# Mutational analysis of a minibinder against a bacterial nucleotidyltransferase

Target, a bacterial nucleotidyltransferase: MQNLQDLLKLLLQSDLDFVLIGGFAAVLHGCNQTTRDIDICVLHSAEQIETLQHLLSPIHPYYRGTDPKESFLVPKDFSQKQDFHLVTDLGVLDVISKVKGVGDFYAVLKNSKEITLYGHSCRIISIEDLIKSKKALGRHRDLATVAELEAILEKDKN

Starting binder, 64 residues: QERVRIDIEPTENPDGTATVEVEVSTDSRTATREETGPADNLTNQLALDLYRQLLDEYGFPVLR

Predicted structure:
């Protein structure tokens, strides 16, 4: 039913260190848009990525665009620059090593905001960094999101 | 600086619908909205729509 909530709860209850980014973060900042995907920025250390693999195992993760029967496994030779675009029983999860226009996990974390979401502490990309990210992506829908976020920022300044 | 708390609580009803309650609170105030609709993938979108209505109607501050 509420796959988005269940996926977020799974992540929030774990030892994974992440910052929530992307479309869901945009909605939390006040954007009027639909999102079914969870996007997170994670430190791509072997330890963190192995934690992710174990965490997701019960919900049958696989790489987007591949055979659903071939489970997500961290490549032995993975690059710390490699993103993971996964489909799970609870929805789509994008695990991002470097946020375009902003930087890696530590750069995103530096300006991140902390909220309580579903009773757990959650780090969310700042509205300023989200704008930078969406501008750098530059797709039509990303620029529409930028316009909304900039309007939100301008209203808050007044 | 106000901290923002966001709680989203979907509940399945016996008739196959779901009721979603969204609560947004800060140090100074709390607002709650709920709505009932089909128990399916739309429940997540319903929750986010209610959250946006709360932000728009009550003027909660941008996340800090």

The site comprised the target's N-terminus, its helix and loop from F24 to R36, its strand and loop from K113 to G119, and helical residues near D156. The starting binder paired its first strand with the target's backbone at T116, laid its helix against target F24, V27 and L28, and reached target H29 and D156 with its C-terminal loop.

All structures and binding changes were computed rather than measured, and reflect a model's assessment of each mutant's interface. Each mutant was built on, and compared with, the best binder so far, termed the incumbent.

## The helix and its neighbouring loops

With A39R+Q45S, predicted binding came out about equal to that of the starting design. Binder loop position 39 had no steady target contact as either alanine or arginine. In the helix, Q45 had packed against target T34, which the shorter serine did not reach. Neither mutation was kept.

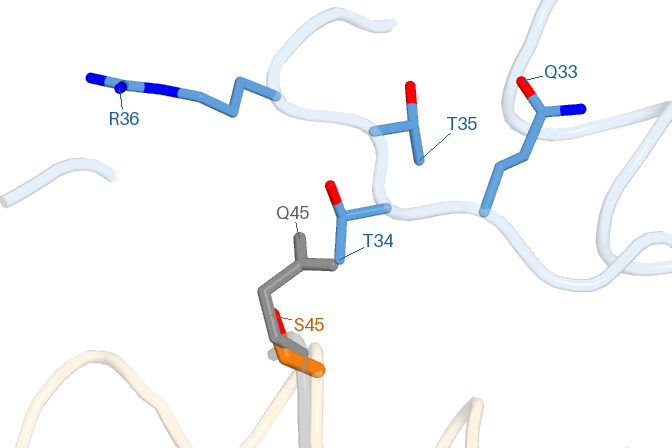
Q45S near target Q33, T34, T35 and R36, with the old side chain in gray, the new one in orange and target residues in blue. In every panel, a dashed line is a polar contact in that particular model; the discussion ignores those that don't recur across predictions.

L63I produced tighter predicted binding. In the binder's C-terminal loop, leucine had rested on target L28, H29 and I115. Isoleucine retained H29 and I115 but exchanged L28 for K113. Its branch lies closer to the backbone, which may have suited the surface formed by the histidine ring and the aliphatic stem of the lysine. This mutant became the incumbent.

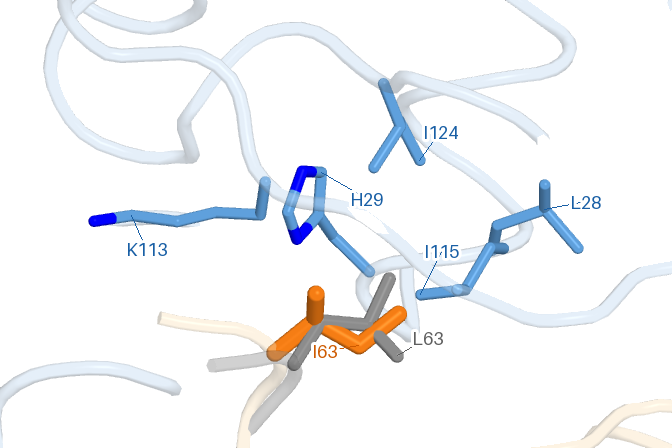
L63I with target L28, H29, K113, I115 and I124.

## The paired strands

Modelled binding under V4M was preserved. Position 4, in the binder's first strand, formed a backbone hydrogen bond with target T116 as either valine or methionine, and the longer side chain added no packing. A new salt bridge between binder R3 and target E114 brought no evident benefit, and valine was retained.

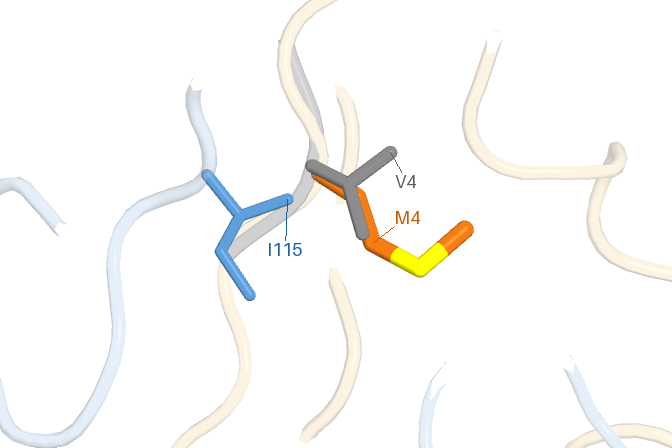
V4M beside target I115.

Against the incumbent, the V4E mutant was predicted to bind more weakly. The model could not place it reliably, so no new contacts could be compared with valine's backbone bond to target T116. A carboxylate may have been poorly tolerated beside the nonpolar target I115. The mutation was dropped.

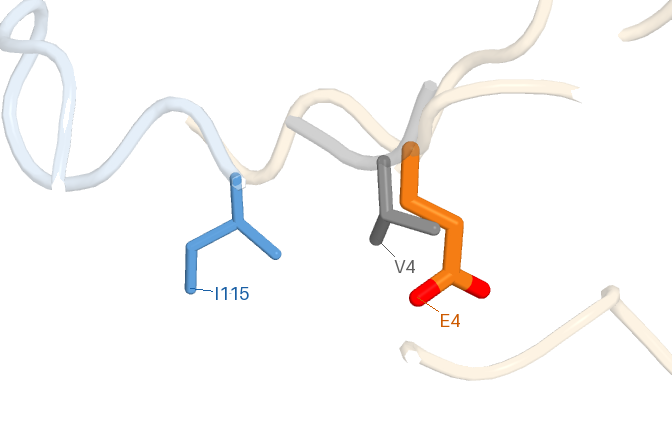
V4E beside target I115.

The result for V4W was a large improvement in predicted binding. Tryptophan kept the backbone bond to target T116 and also packed on target I115, which neither valine nor methionine had done. Further along the strand, binder I6 gained contact with target L28, and the backbone of binder I8 hydrogen-bonded to target Y118. The broad indole ring probably covered I115 and helped seat the whole strand. V4W was carried forward.

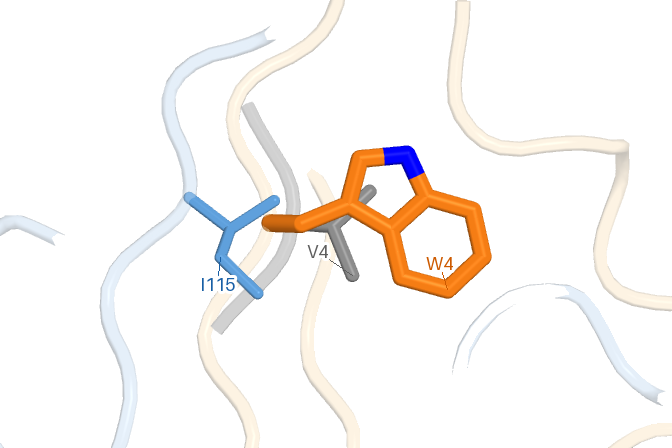
V4W beside target I115.

## The helix and the edges of the site

For N44E, the model expected binding to hold. In the binder's helix, N44 had hydrogen-bonded to the backbone of target Q2. Glutamate instead bonded to the backbone of target N3, L4 and Q5 and packed on L4, as befits an acid at the start of a helix. Other contacts shifted, however, and the salt bridge from binder E9 to target K9 was among the losses. These changes may have cancelled out, and N44 stayed.

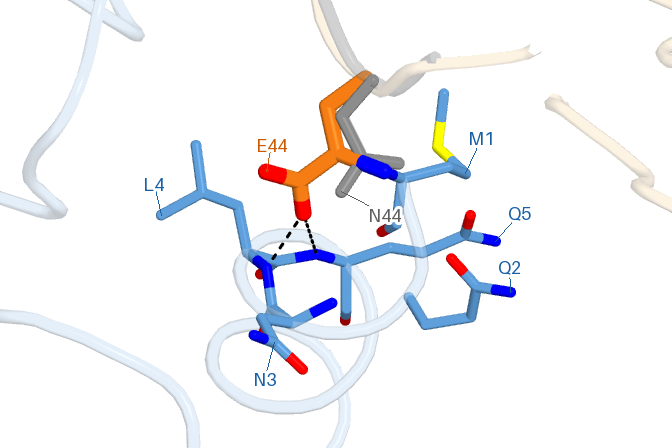
N44E with target M1, Q2, N3, L4 and Q5.

With Y51K, predicted binding came out far weaker than for the incumbent. Y51, in the binder's helix, had packed on target V27 and L28 and hydrogen-bonded to the L28 backbone. The lysine mutant had no dependable modelled placement. A flexible, charged chain was presumably a poor substitute for a ring that covered nonpolar surface while presenting a hydroxyl group. Tyrosine was retained.

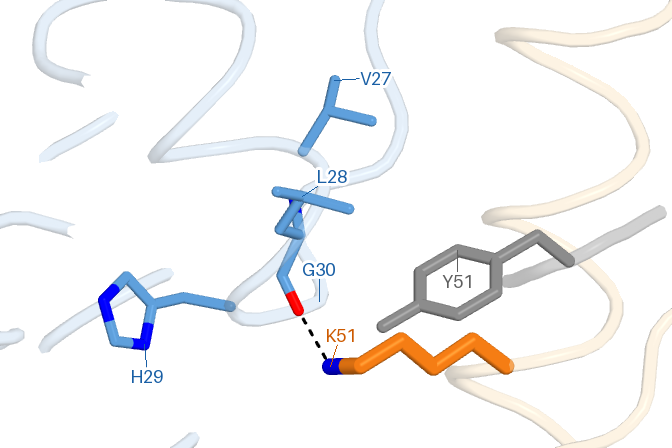
Y51K with target V27, L28, H29 and G30.

R64Q left computed binding essentially unaltered. The binder's terminal arginine had formed a salt bridge with target D156, whereas glutamine only grazed target K113, E128, L153 and D156. An ion pair at a chain end is often weakened by water and mobility, which may explain why it was dispensable. The incumbent was unchanged.

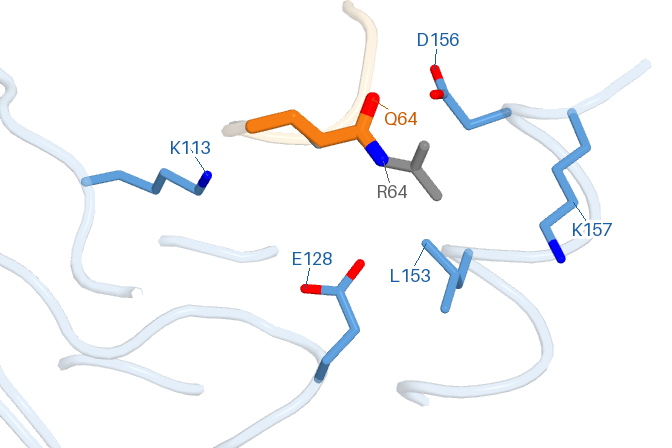
R64Q with target K113, E128, L153, D156 and K157.

Predicted binding under E12K was maintained. E12, in the binder's first strand, had only brushed target Q2, and lysine made no consistent contact. The hydrogen bond from binder R52 to the backbone of target C31 also disappeared. The charge at this peripheral position seemed to matter little, and the mutation was not adopted.

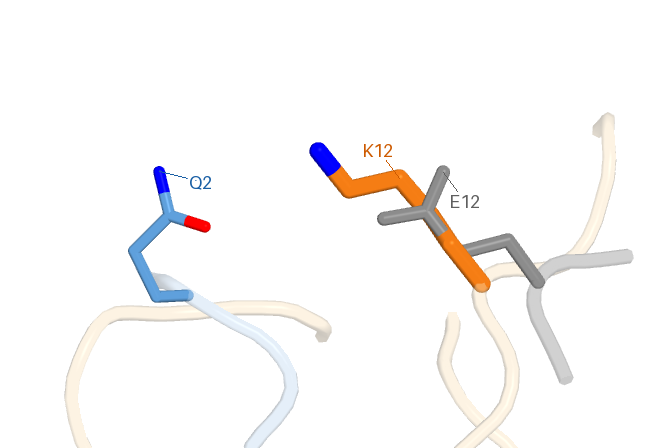
E12K near target Q2.

Relative to the incumbent, the L55A mutant bound far more weakly in the model. L55, in the binder's helix, had made only glancing contact with target L28 and G30, and alanine made none that persisted. That loss alone did not explain so large an effect. Binder Y51 also lost its packing on target V27, and binder E9 its salt bridge to target K9, so leucine may have supported the arrangement of the interface indirectly. L55 was kept.

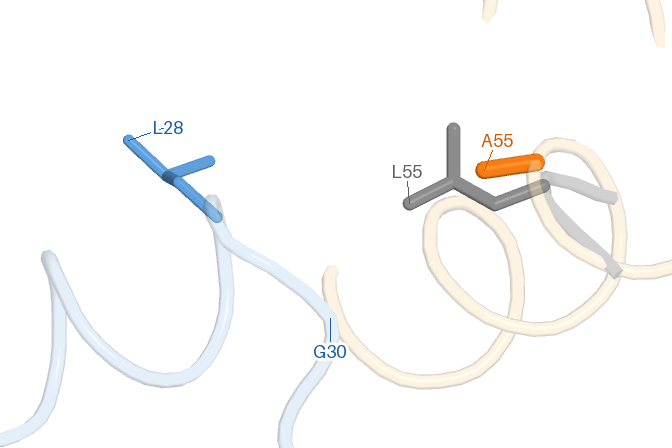
L55A near target L28 and G30.

The finding for E12P was that predicted binding held steady. Proline, like lysine, gave up the faint contact with target Q2. Binder I8 packed on target Y118 in place of hydrogen-bonding to it. Tolerance of a residue as restrictive as proline again suggested that position 12 contributed little, and the incumbent stood.

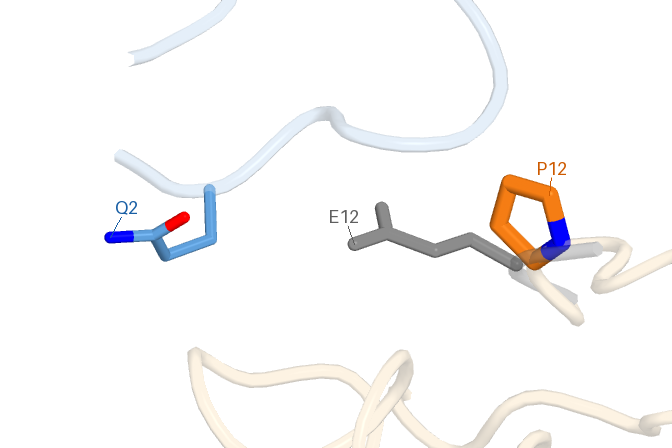
E12P near target Q2.

## The strand and helix contacts

For W4L, the model expected binding to fall sharply. Leucine preserved the backbone bond to target T116 but lost the packing on target I115. The contacts of binder I6 with target L28 and binder E9 with target K9 went too, as did the hydrogen bond from binder I8 to target Y118. With valine and methionine also failing to pack on I115, this suggested that position 4 needed tryptophan's size and shape as well as hydrophobicity. W4 remained.

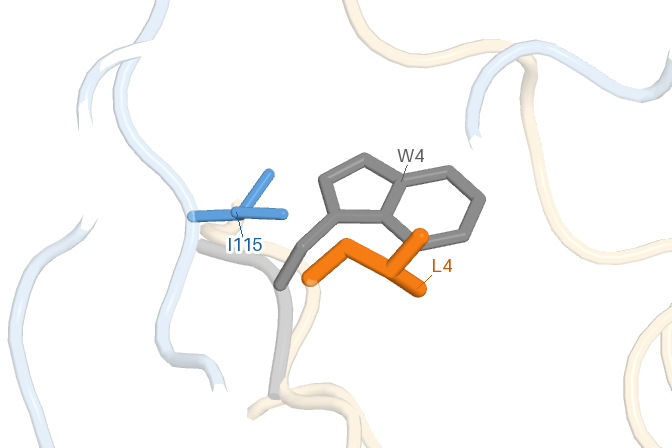
W4L beside target I115.

With R52G, modelled binding came out level with the incumbent's. From the binder's helix, R52 had packed on target V27, C31 and N32 and hydrogen-bonded to N32 and the C31 backbone. Glycine retained none of this, so the contacts did not account for the result. The polar interactions may have done little more than replace bonds to water. The mutation was not taken forward.

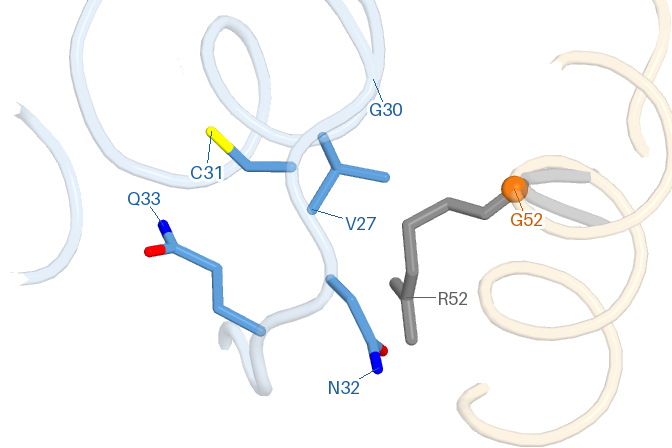
R52G with target V27, G30, C31, N32 and Q33.

N44Q produced no appreciable change in predicted binding. The longer amide lost the hydrogen bond to the target Q2 backbone and lay only loosely against target M1, Q2 and Q5. Asparagine, glutamate and glutamine thus performed alike, implying that no particular hydrogen bond from this helix position was essential. Asparagine was retained.

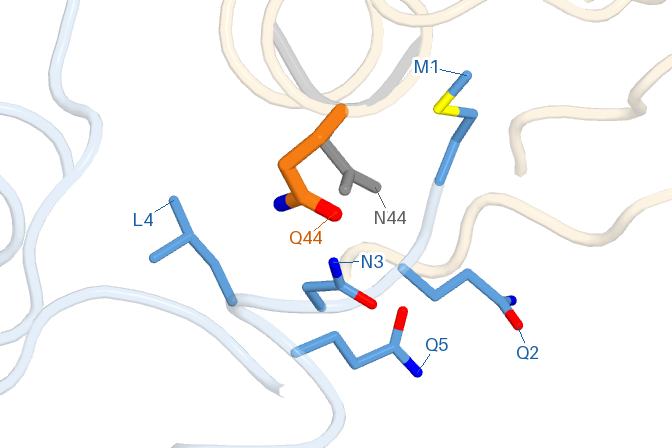
N44Q with target M1, Q2, N3, L4 and Q5.

Computed binding under L55V was impaired. Valine lost leucine's light contact with target L28 and G30, while binder N44 gained packing on target L4. The penalty was smaller than with alanine despite valine's lower helix propensity. This order was consistent with a need for nonpolar bulk at position 55, although direct target contacts explained little of it. Leucine stayed.

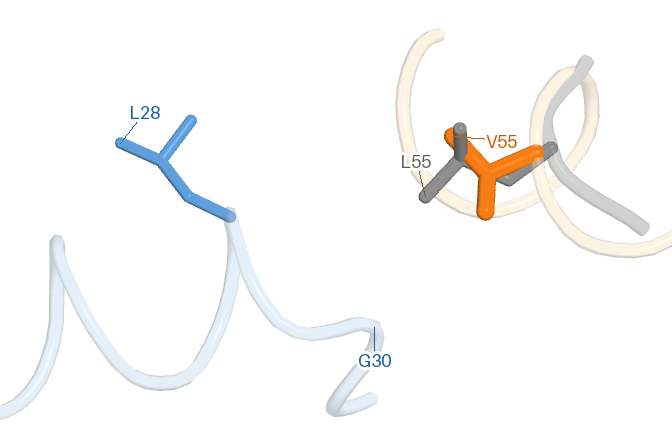
L55V near target L28 and G30.

Compared with the incumbent, the L48F mutant was predicted to bind more tightly. Leucine, in the binder's helix, had packed on target F24 and V27. Phenylalanine kept both and extended to target M1 and T34, while binder Q45 lost its contact with T34. Binder N44 gained hydrogen bonds to the backbone of target M1 and T35, and binder D7 to that of target Y118. The larger ring probably filled this mostly nonpolar patch more completely. The mutant became the incumbent.

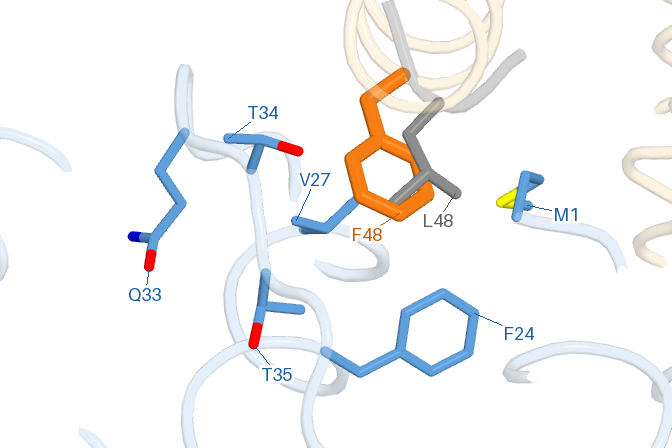
L48F with target M1, F24, V27, Q33, T34 and T35.

## The strands and the C-terminal loop

The outcome for G37V+V62A was an improvement in predicted binding. Position 37, in the binder's third strand, had no lasting target contact before or after. In the C-terminal loop, V62 had packed on target I127, I152, L153 and D156, whereas alanine kept only the packing and backbone hydrogen bond with D156. Binder R52 also lost its hydrogen bond to target N32.

These losses did not explain the gain. Valine may have stabilised the strand, or alanine may have let the loop settle differently, but neither mutation was tested alone. Both were carried forward.

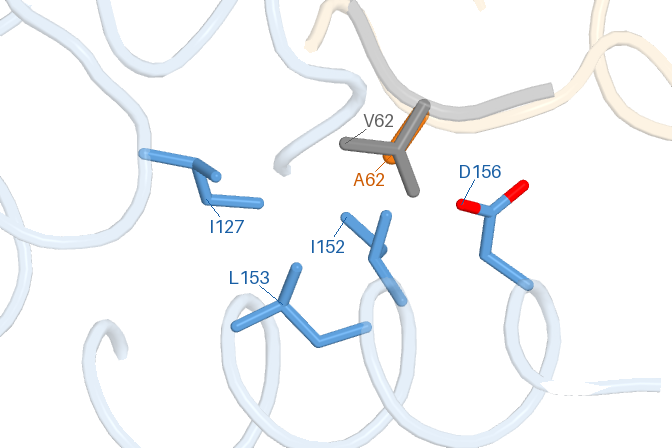
V62A with target I127, I152, L153 and D156.

For R5H, the model expected binding to remain about the same. Arginine and histidine both packed on target T116 from the binder's first strand, suggesting that this contact depended little on length or a full positive charge. R5 was kept.

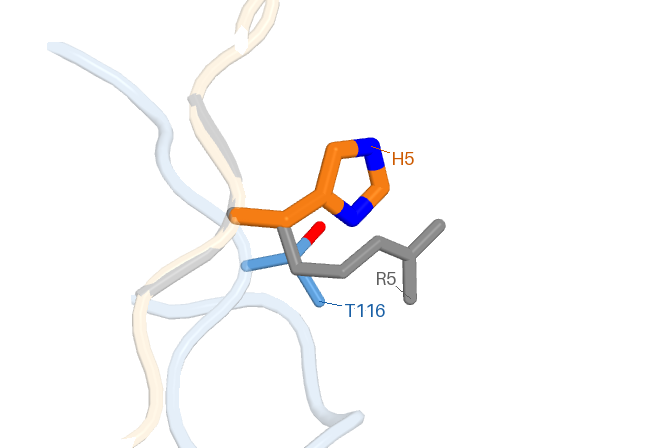
R5H beside target T116.

## Requirements of the site

The best design carried V4W+G37V+L48F+V62A+L63I. It was predicted to bind far better than the starting design, and its interface was modelled with confidence.

Final binder: QERWRIDIEPTENPDGTATVEVEVSTDSRTATREETVPADNLTNQLAFDLYRQLLDEYGFPAIR

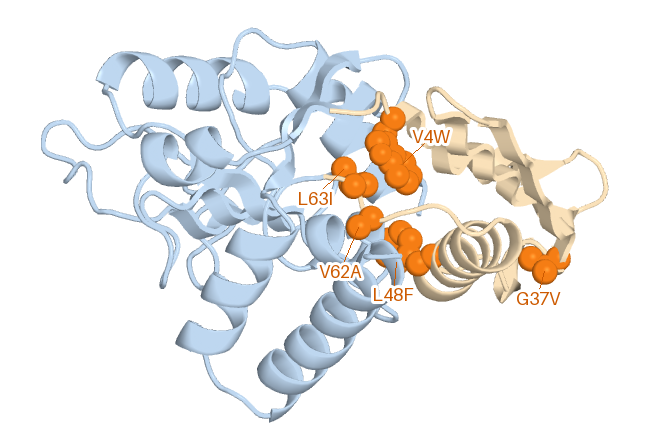
The final complex, with the target in pale blue, the binder in pale orange and side chains that differ from the start as orange spheres.

The predictions favored a binder strand paired with the target's backbone at T116 and Y118, with tryptophan at position 4 covering target I115. On the binder's helix, they favored phenylalanine at 48 against target M1, F24, V27 and T34, tyrosine at 51 against target V27 and L28, and leucine at 55 despite its slight direct contact. Isoleucine was preferred at 63, beside target H29 and K113. Valine at 37 and alanine at 62 were supported only as a pair.

Binder positions 5, 12, 44, 52 and 64 tolerated the substitutions tried, as did 39 and 45 together, and rearranging their polar contacts brought no predicted gain. The predictions argued against an acid or a smaller aliphatic residue at 4, lysine in place of the ring at 51, and a shortened side chain at 55.